Side-chain swaps in a minibinder against an MGMT family protein

The binder covered a surface near the amino terminus of an MGMT family protein from Bacillota, formed by one face of a helix and the neighbouring loops. Leucines, prolines and a tyrosine provided nonpolar area, accompanied by glutamates, glutamines and an arginine. The 88-residue binder met this surface with its first and third helices.

Target sequence: MEPKNPSEPSFAQRVEEALLQVPPGRVVTYGGLALLAGRPRAARAVGMLMARNPYGELLPCHRVVSASGELSSRSFRQEQARRLRAEGVEVVDFHVDLSRYGWDGRSRS

Starting binder sequence: AKEILRKVFQVIADIAKLYRAGKLTIKFLHRLQKRAKRLRKELRKIMKENAGEGPSEEEEEVLSFINRFLRFLPAFIPTYEQDVRAAQ

Predicted complex (target, then binder):
Amino acid sequence: MEPKNPSEPSFAQRVEEALLQVPPGRVVTYGGLALLAGRPRAARAVGMLMARNPYGELLPCHRVVSASGELSSRSFRQEQARRLRAEGVEVVDFHVDLSRYGWDGRSRS
Amino acid sequence: AKEILRKVFQVIADIAKLYRAGKLTIKFLHRLQKRAKRLRKELRKIMKENAGEGPSEEEEEVLSFINRFLRFLPAFIPTYEQDVRAAQ
Repeated sequence: MEPKNPSEPSFAQRVEEALLQVPPGRVVTYGGLALLAGRPRAARAVGMLMARNPYGELLPCHRVVSASGELSSRSFRQEQARRLRAEGVEVVDFHVDLSRYGWDGRSRS
Repeated sequence: AKEILRKVFQVIADIAKLYRAGKLTIKFLHRLQKRAKRLRKELRKIMKENAGEGPSEEEEEVLSFINRFLRFLPAFIPTYEQDVRAAQ
């Protein structure tokens, strides 16, 4: 039995853990990640965390899109589209249909 | 502290390189996790030995990053393992 209580994860760590759960071929919104990480109004802070990602490709930031399904950064969106398409996600005019590819936070399969 | 941080970034870079090459194994991830834990122990020892006054701001920032990375790896490993099995 372990009485020790480890340090609580930071908001950044909760965002990372939630994003790692998004399976290949699915996407999540910045707002959806903020909600999953426990700060539902912090979508902008999620965007800043993605921009400052120290883990490169190990954290799947390419699976994060806007609330409308638009790919986010003009400088990143071509690479983002390439990676999403490699996972079987249809990307049209840098836009993803959230009704088809949105992840609901339930299951990795 | 700077040298230890550089070594932690090298661990991350090594993982990322193997990931891109499709050669990253769970065994290697566990090996690199162990290396990161040893680097954390090394930093803590240095911080304990420095004047006995407690750590500098730089040392605290490096320790915080190492702790963040060591929480990231246990979350990454099972999802990566699951994705690899699903691709087979």

Every structure and binding outcome described here was computed, and none was measured. Each mutant was made from, and compared with, the best design up to that point, called the incumbent.

1. F76W enlarged a ring in the binder's third helix that rested against the target's Leu20 and Leu58. The swap was predicted to diminish binding and was dropped. Tryptophan kept both contacts and hydrogen-bonded to the Leu58 backbone, but binder Arg71 lost target Pro9, and binder Gln82 no longer lay against target Arg108. The larger ring may have shifted the helix.

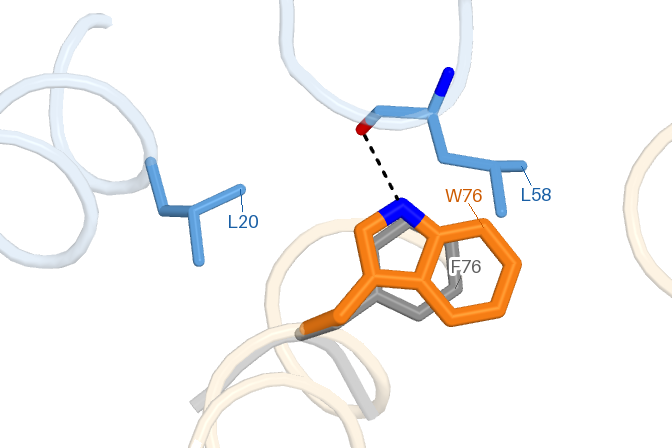
F76W beside target Leu20 and Leu58, with the old side chain gray, the new one orange and target residues blue. Throughout, dashed lines are the polar contacts of just the one model drawn; only those that persist from model to model count as bonds in the text.

2. T79Q lengthened a third-helix residue lying against the target's Leu20 and Arg108. Predicted binding diminished, so threonine stayed. Glutamine retained both partners and hydrogen-bonded to Arg108, while binder Gln82 lost its nonpolar contact with that arginine. The two glutamines may have competed for room.

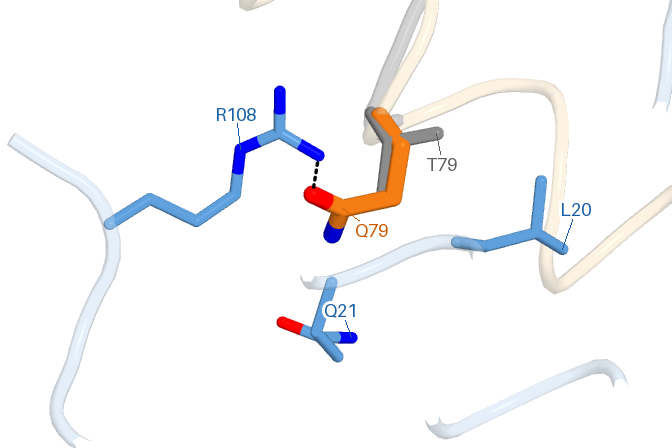
T79Q with target Leu20, Gln21 and Arg108.

3. R71K and F72V altered adjacent third-helix residues. Arg71 had touched the target's Pro9 and hydrogen-bonded to its Gln13 and Ser7 backbone, while Phe72 contacted target Leu20, Tyr55, Leu58 and Leu59. The pair was predicted to diminish binding greatly and was discarded. The mutant could not be placed reliably on the target. Shrinking the ring plausibly left a hydrophobic cavity, although the lysine's share could not be separated.

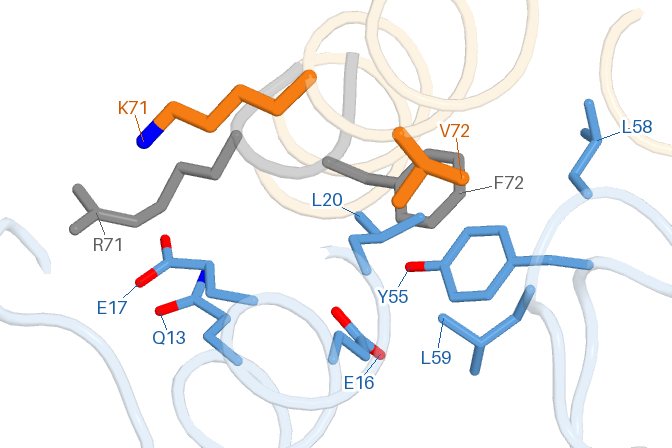
R71K and F72V with target residues including Gln13, Leu20, Tyr55 and Leu58.

4. R71Y replaced the same arginine, with its contacts to target Ser7, Pro9 and Gln13, by an aromatic residue. This mutant was predicted to boost binding and became the incumbent. Tyrosine gave up the old hydrogen bonds, lay against the target's Pro9, Gln13 and Glu17, and hydrogen-bonded to Glu17. A rigid ring with a polar tip probably suited this partly exposed surface better than a flexible chain.

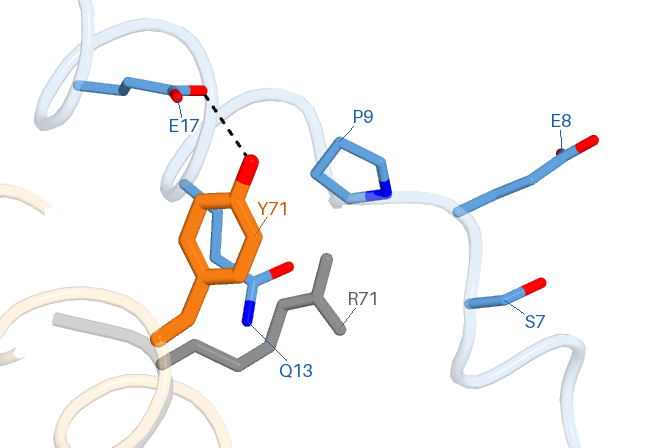
R71Y with target Ser7, Pro9, Gln13 and Glu17.

5. Y19W enlarged a first-helix ring that leaned on the target's Glu57 and Leu58. The prediction was for diminished binding, and tyrosine was retained. Tryptophan touched the same two residues, so the contacts did not explain the loss.

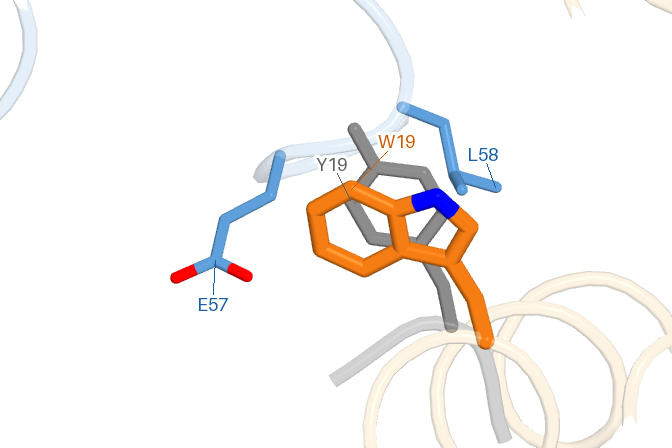
Y19W with target Glu57 and Leu58.

6. F72Y added a hydroxyl to the binder ring seated among target Leu20, Tyr55, Leu58 and Leu59. Binding was predicted to diminish sharply, and the swap was rejected. No dependable arrangement of the complex emerged. A buried hydroxyl needs both space and a hydrogen-bond partner, and this site probably lacked one or both.

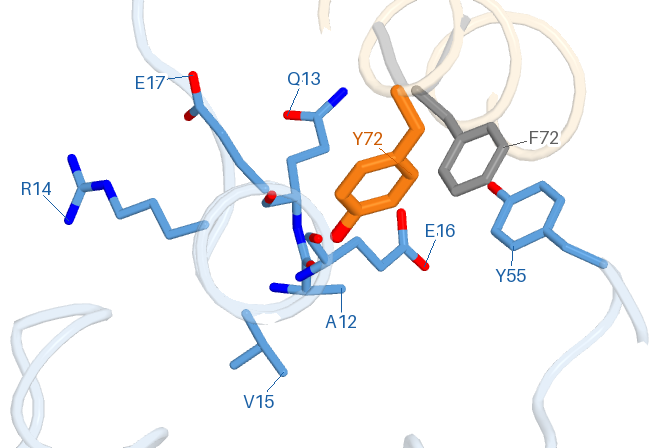
F72Y, laid onto the earlier design's pose, with target residues including Gln13, Glu16, Glu17 and Tyr55.

7. A16Y put a ring in the first helix where alanine had only grazed the target's Leu58. Predicted binding diminished greatly, leaving the incumbent in place. Tyrosine lay against target Glu57 and hydrogen-bonded to it, but binder Arg20 lost its contact with that glutamate. The bulky ring may have displaced a useful neighbour.

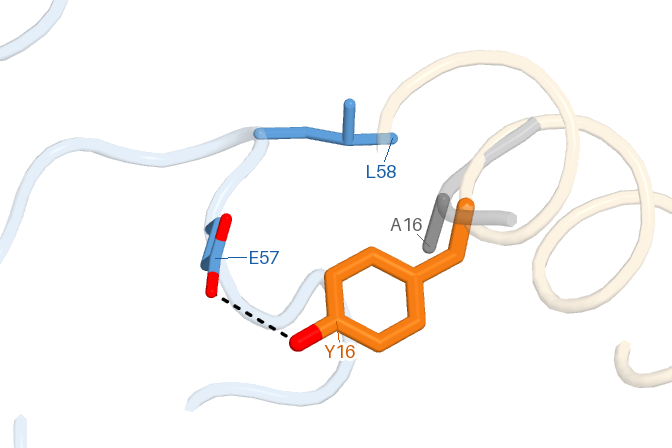
A16Y with target Glu57 and Leu58.

8. Q82E gave a negative charge to the third-helix glutamine resting against the target's Arg108. Predicted binding was essentially unchanged, and glutamine was kept. Glutamate formed a salt bridge with Arg108, but at this presumably exposed edge the attraction may only have repaid the cost of shedding water.

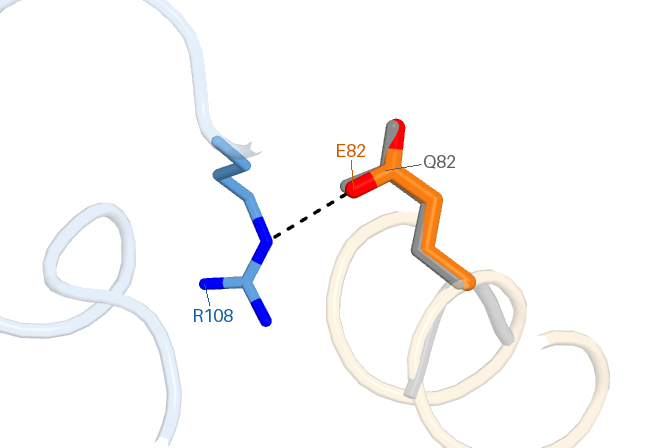
Q82E with target Arg108.

9. T79V exchanged a hydroxyl for a methyl on a binder residue that, in this incumbent, touched only target Arg108. The swap left predicted binding about level and was not adopted. Valine contacted both Leu20 and Arg108 of the target, suggesting that a compact, branched shape mattered more than the hydroxyl.

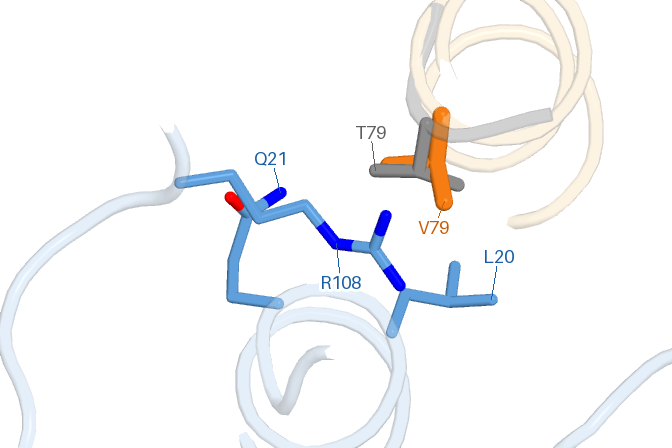
T79V with target Leu20, Gln21 and Arg108.

10. I15Y and Y71F were introduced together. Ile15, in the first helix, had touched target Leu58, while Tyr71 lay along target Pro9, Gln13 and Glu17 and hydrogen-bonded to the last. The combination was predicted to diminish binding severely and was set aside. Its position on the target was uncertain. Crowding near Leu58, removal of the hydrogen-bonding hydroxyl, or both could have been responsible.

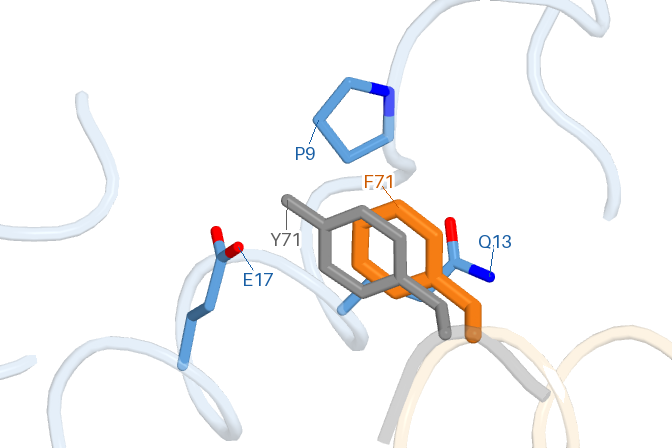
Y71F with target Pro9, Gln13 and Glu17.

11. F69L and A75W changed two third-helix residues: Phe69, which rested on the target's Tyr55, and Ala75, which brushed its Glu17 and Leu20. Predicted binding diminished greatly, and neither swap was kept. Leucine scarcely reached Tyr55. Tryptophan contacted target Glu17 and Gln21, while binder Tyr71 ceased to lie against Glu17. Either lost aromatic contact might have contributed.

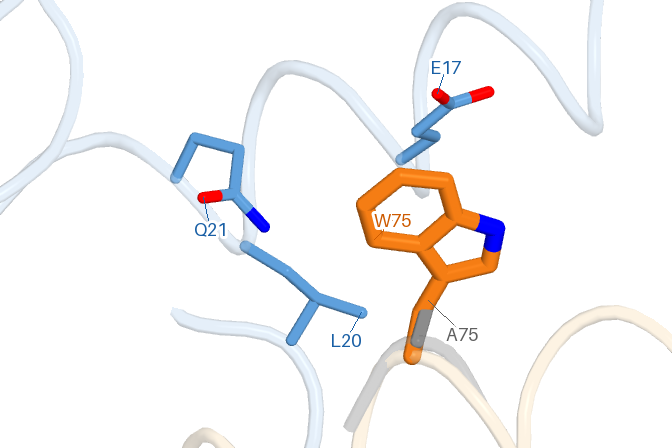
A75W with target Glu17, Leu20 and Gln21.

12. A16E and L32F combined a swap at the binder alanine near target Leu58 with one in the second helix, where leucine had no consistent target contact. Together they were predicted to boost binding, and both entered the incumbent. The binder's new Glu16 lay against target Gly56 and hydrogen-bonded to the backbone of target Glu57, despite that residue's nearby negative charge. Phe32 also made no consistent target contact. The backbone bond offered a plausible explanation, but an effect of Phe32 on the binder's fold could not be excluded.

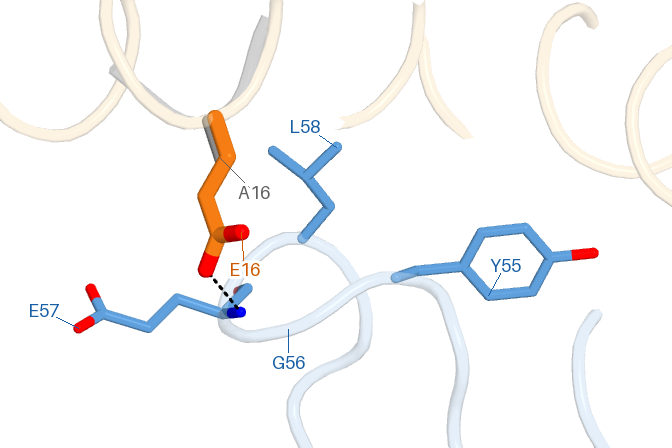
A16E with target Tyr55, Gly56, Glu57 and Leu58.

13. A75L and F76Y altered the binder alanine skirting target Glu17 and Leu20 and the phenylalanine against target Leu20 and Leu58. A large drop in binding was predicted, and the incumbent stood. Tyr76 kept both leucine contacts, while Leu75 met Glu17 and binder Tyr71 no longer lay against it. That loss had also accompanied A75W, suggesting crowding from position 75, although neither swap there was tested alone.

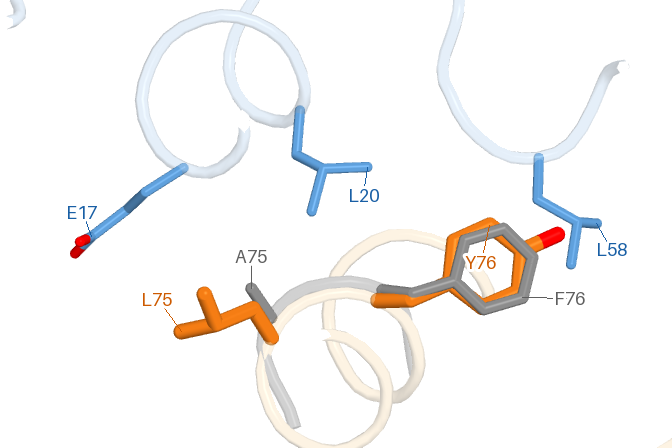
A75L and F76Y with target Glu17, Leu20 and Leu58.

14. Y19W was repeated in the incumbent carrying A16E and L32F, where binder Tyr19 still touched target Glu57 and Leu58. This time it was predicted to diminish binding greatly, and it was again dropped. Tryptophan kept both partners, but binder Glu16 lost contact with target Gly56. The wider ring may have disturbed this neighbour one helical turn away.

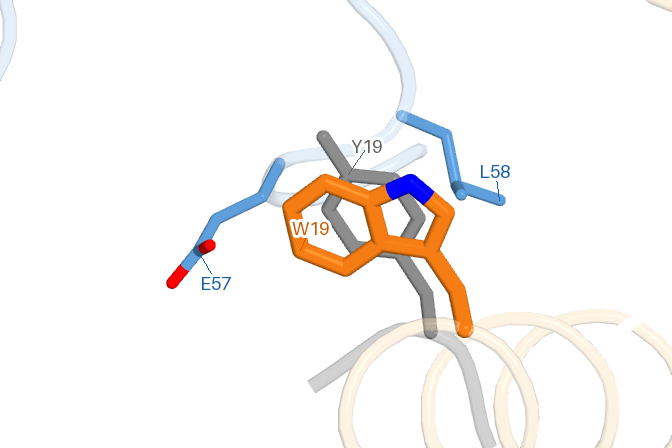
Y19W with target Glu57 and Leu58.

15. P55I replaced a binder loop proline that had no lasting contact with the target. The prediction showed no appreciable change in binding, and proline remained. Isoleucine likewise stayed clear of the target, consistent with a position outside the interface.

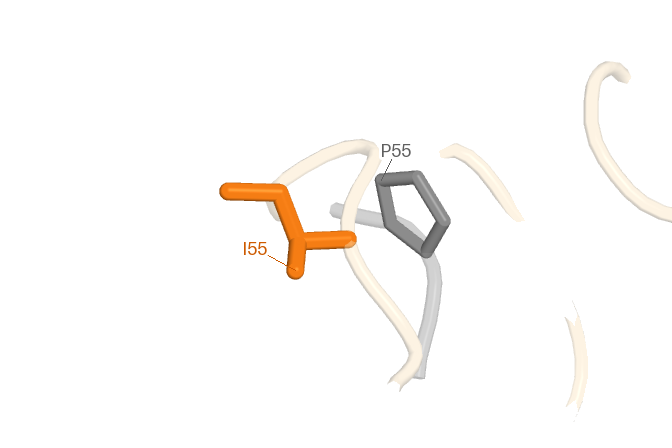
P55I, with no target residue close enough to be drawn.

16. P78R replaced a third-helix proline that made no regular target contact. A boost in binding was predicted, and the mutant became the incumbent. Arginine formed a salt bridge with target Glu17, although binder Gln82 stopped lying against target Arg108. The charge pair probably helped, and removing a proline may also have made the helix more regular.

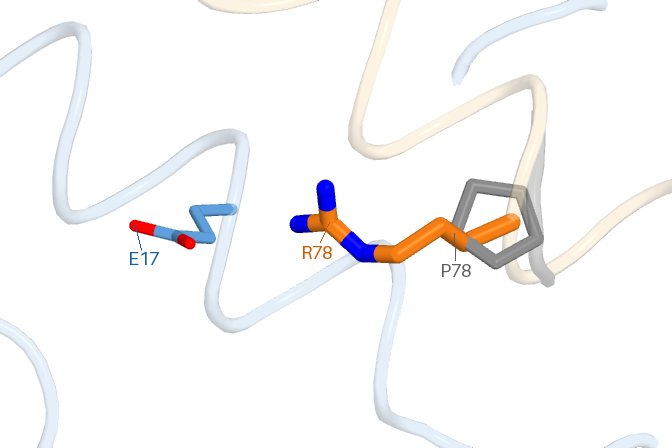
P78R with target Glu17.

17. T79V was tried in this new background, where the binder's threonine touched both Leu20 and Arg108 of the target. Predicted binding held roughly steady, and threonine was retained. Valine made the same contacts, again suggesting that these similarly shaped residues were interchangeable here.

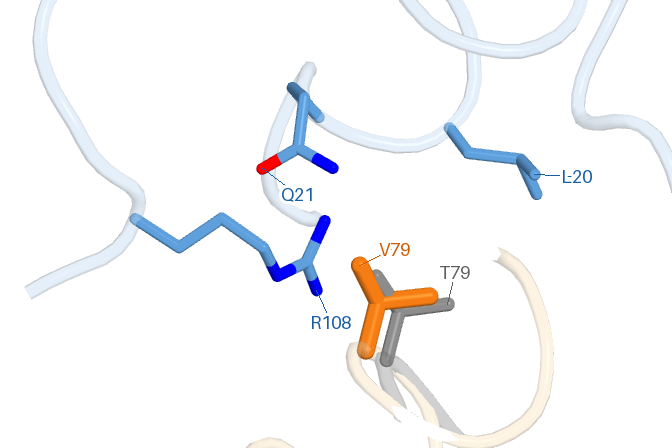
T79V with target Leu20, Gln21 and Arg108.

The best design overall was that of mutant 16, carrying A16E, L32F, R71Y and P78R. It was predicted to bind far better than the starting design, and its interface was modelled with confidence.

Final binder sequence: AKEILRKVFQVIADIEKLYRAGKLTIKFLHRFQKRAKRLRKELRKIMKENAGEGPSEEEEEVLSFINRFLYFLPAFIRTYEQDVRAAQ

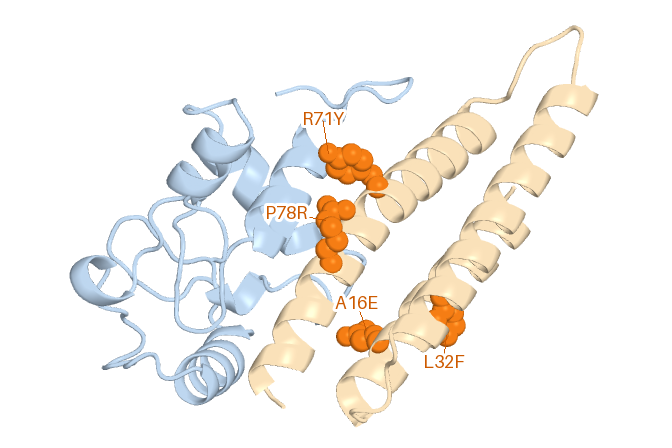
The final complex, with the target pale blue, the binder pale orange and side chains that differ from the start as orange spheres.

The predictions favored a nonpolar centre, with binder Phe72 and Phe76 covering the target's Leu20 and Leu58, and Phe72 also reaching its Tyr55 and Leu59. Around them, binder Ile12 and Phe69 met target Tyr55, Ile15 and Tyr19 met target Leu58, and Phe65 met target Pro54. At the rim, the predictions favored binder Tyr71 and Arg78 engaging target Glu17, and a glutamate at binder position 16 reaching the target's loop backbone, the last tested only alongside Phe32. Salt bridges from binder Arg68 to target Glu16 and from binder Asp83 to target Arg108 were present in both the starting and final designs, but were never varied. Binder position 79 suited a small branched residue, and position 82 accepted glutamine or glutamate.

The predictions argued against a hydroxyl on the ring at binder position 72, tryptophan at 19 or 76, tyrosine at 16, glutamine at 79 and, less certainly, bulk at 75. An added hydrogen bond generally did not improve predicted binding when it came with the loss of a neighbour's contact with the target.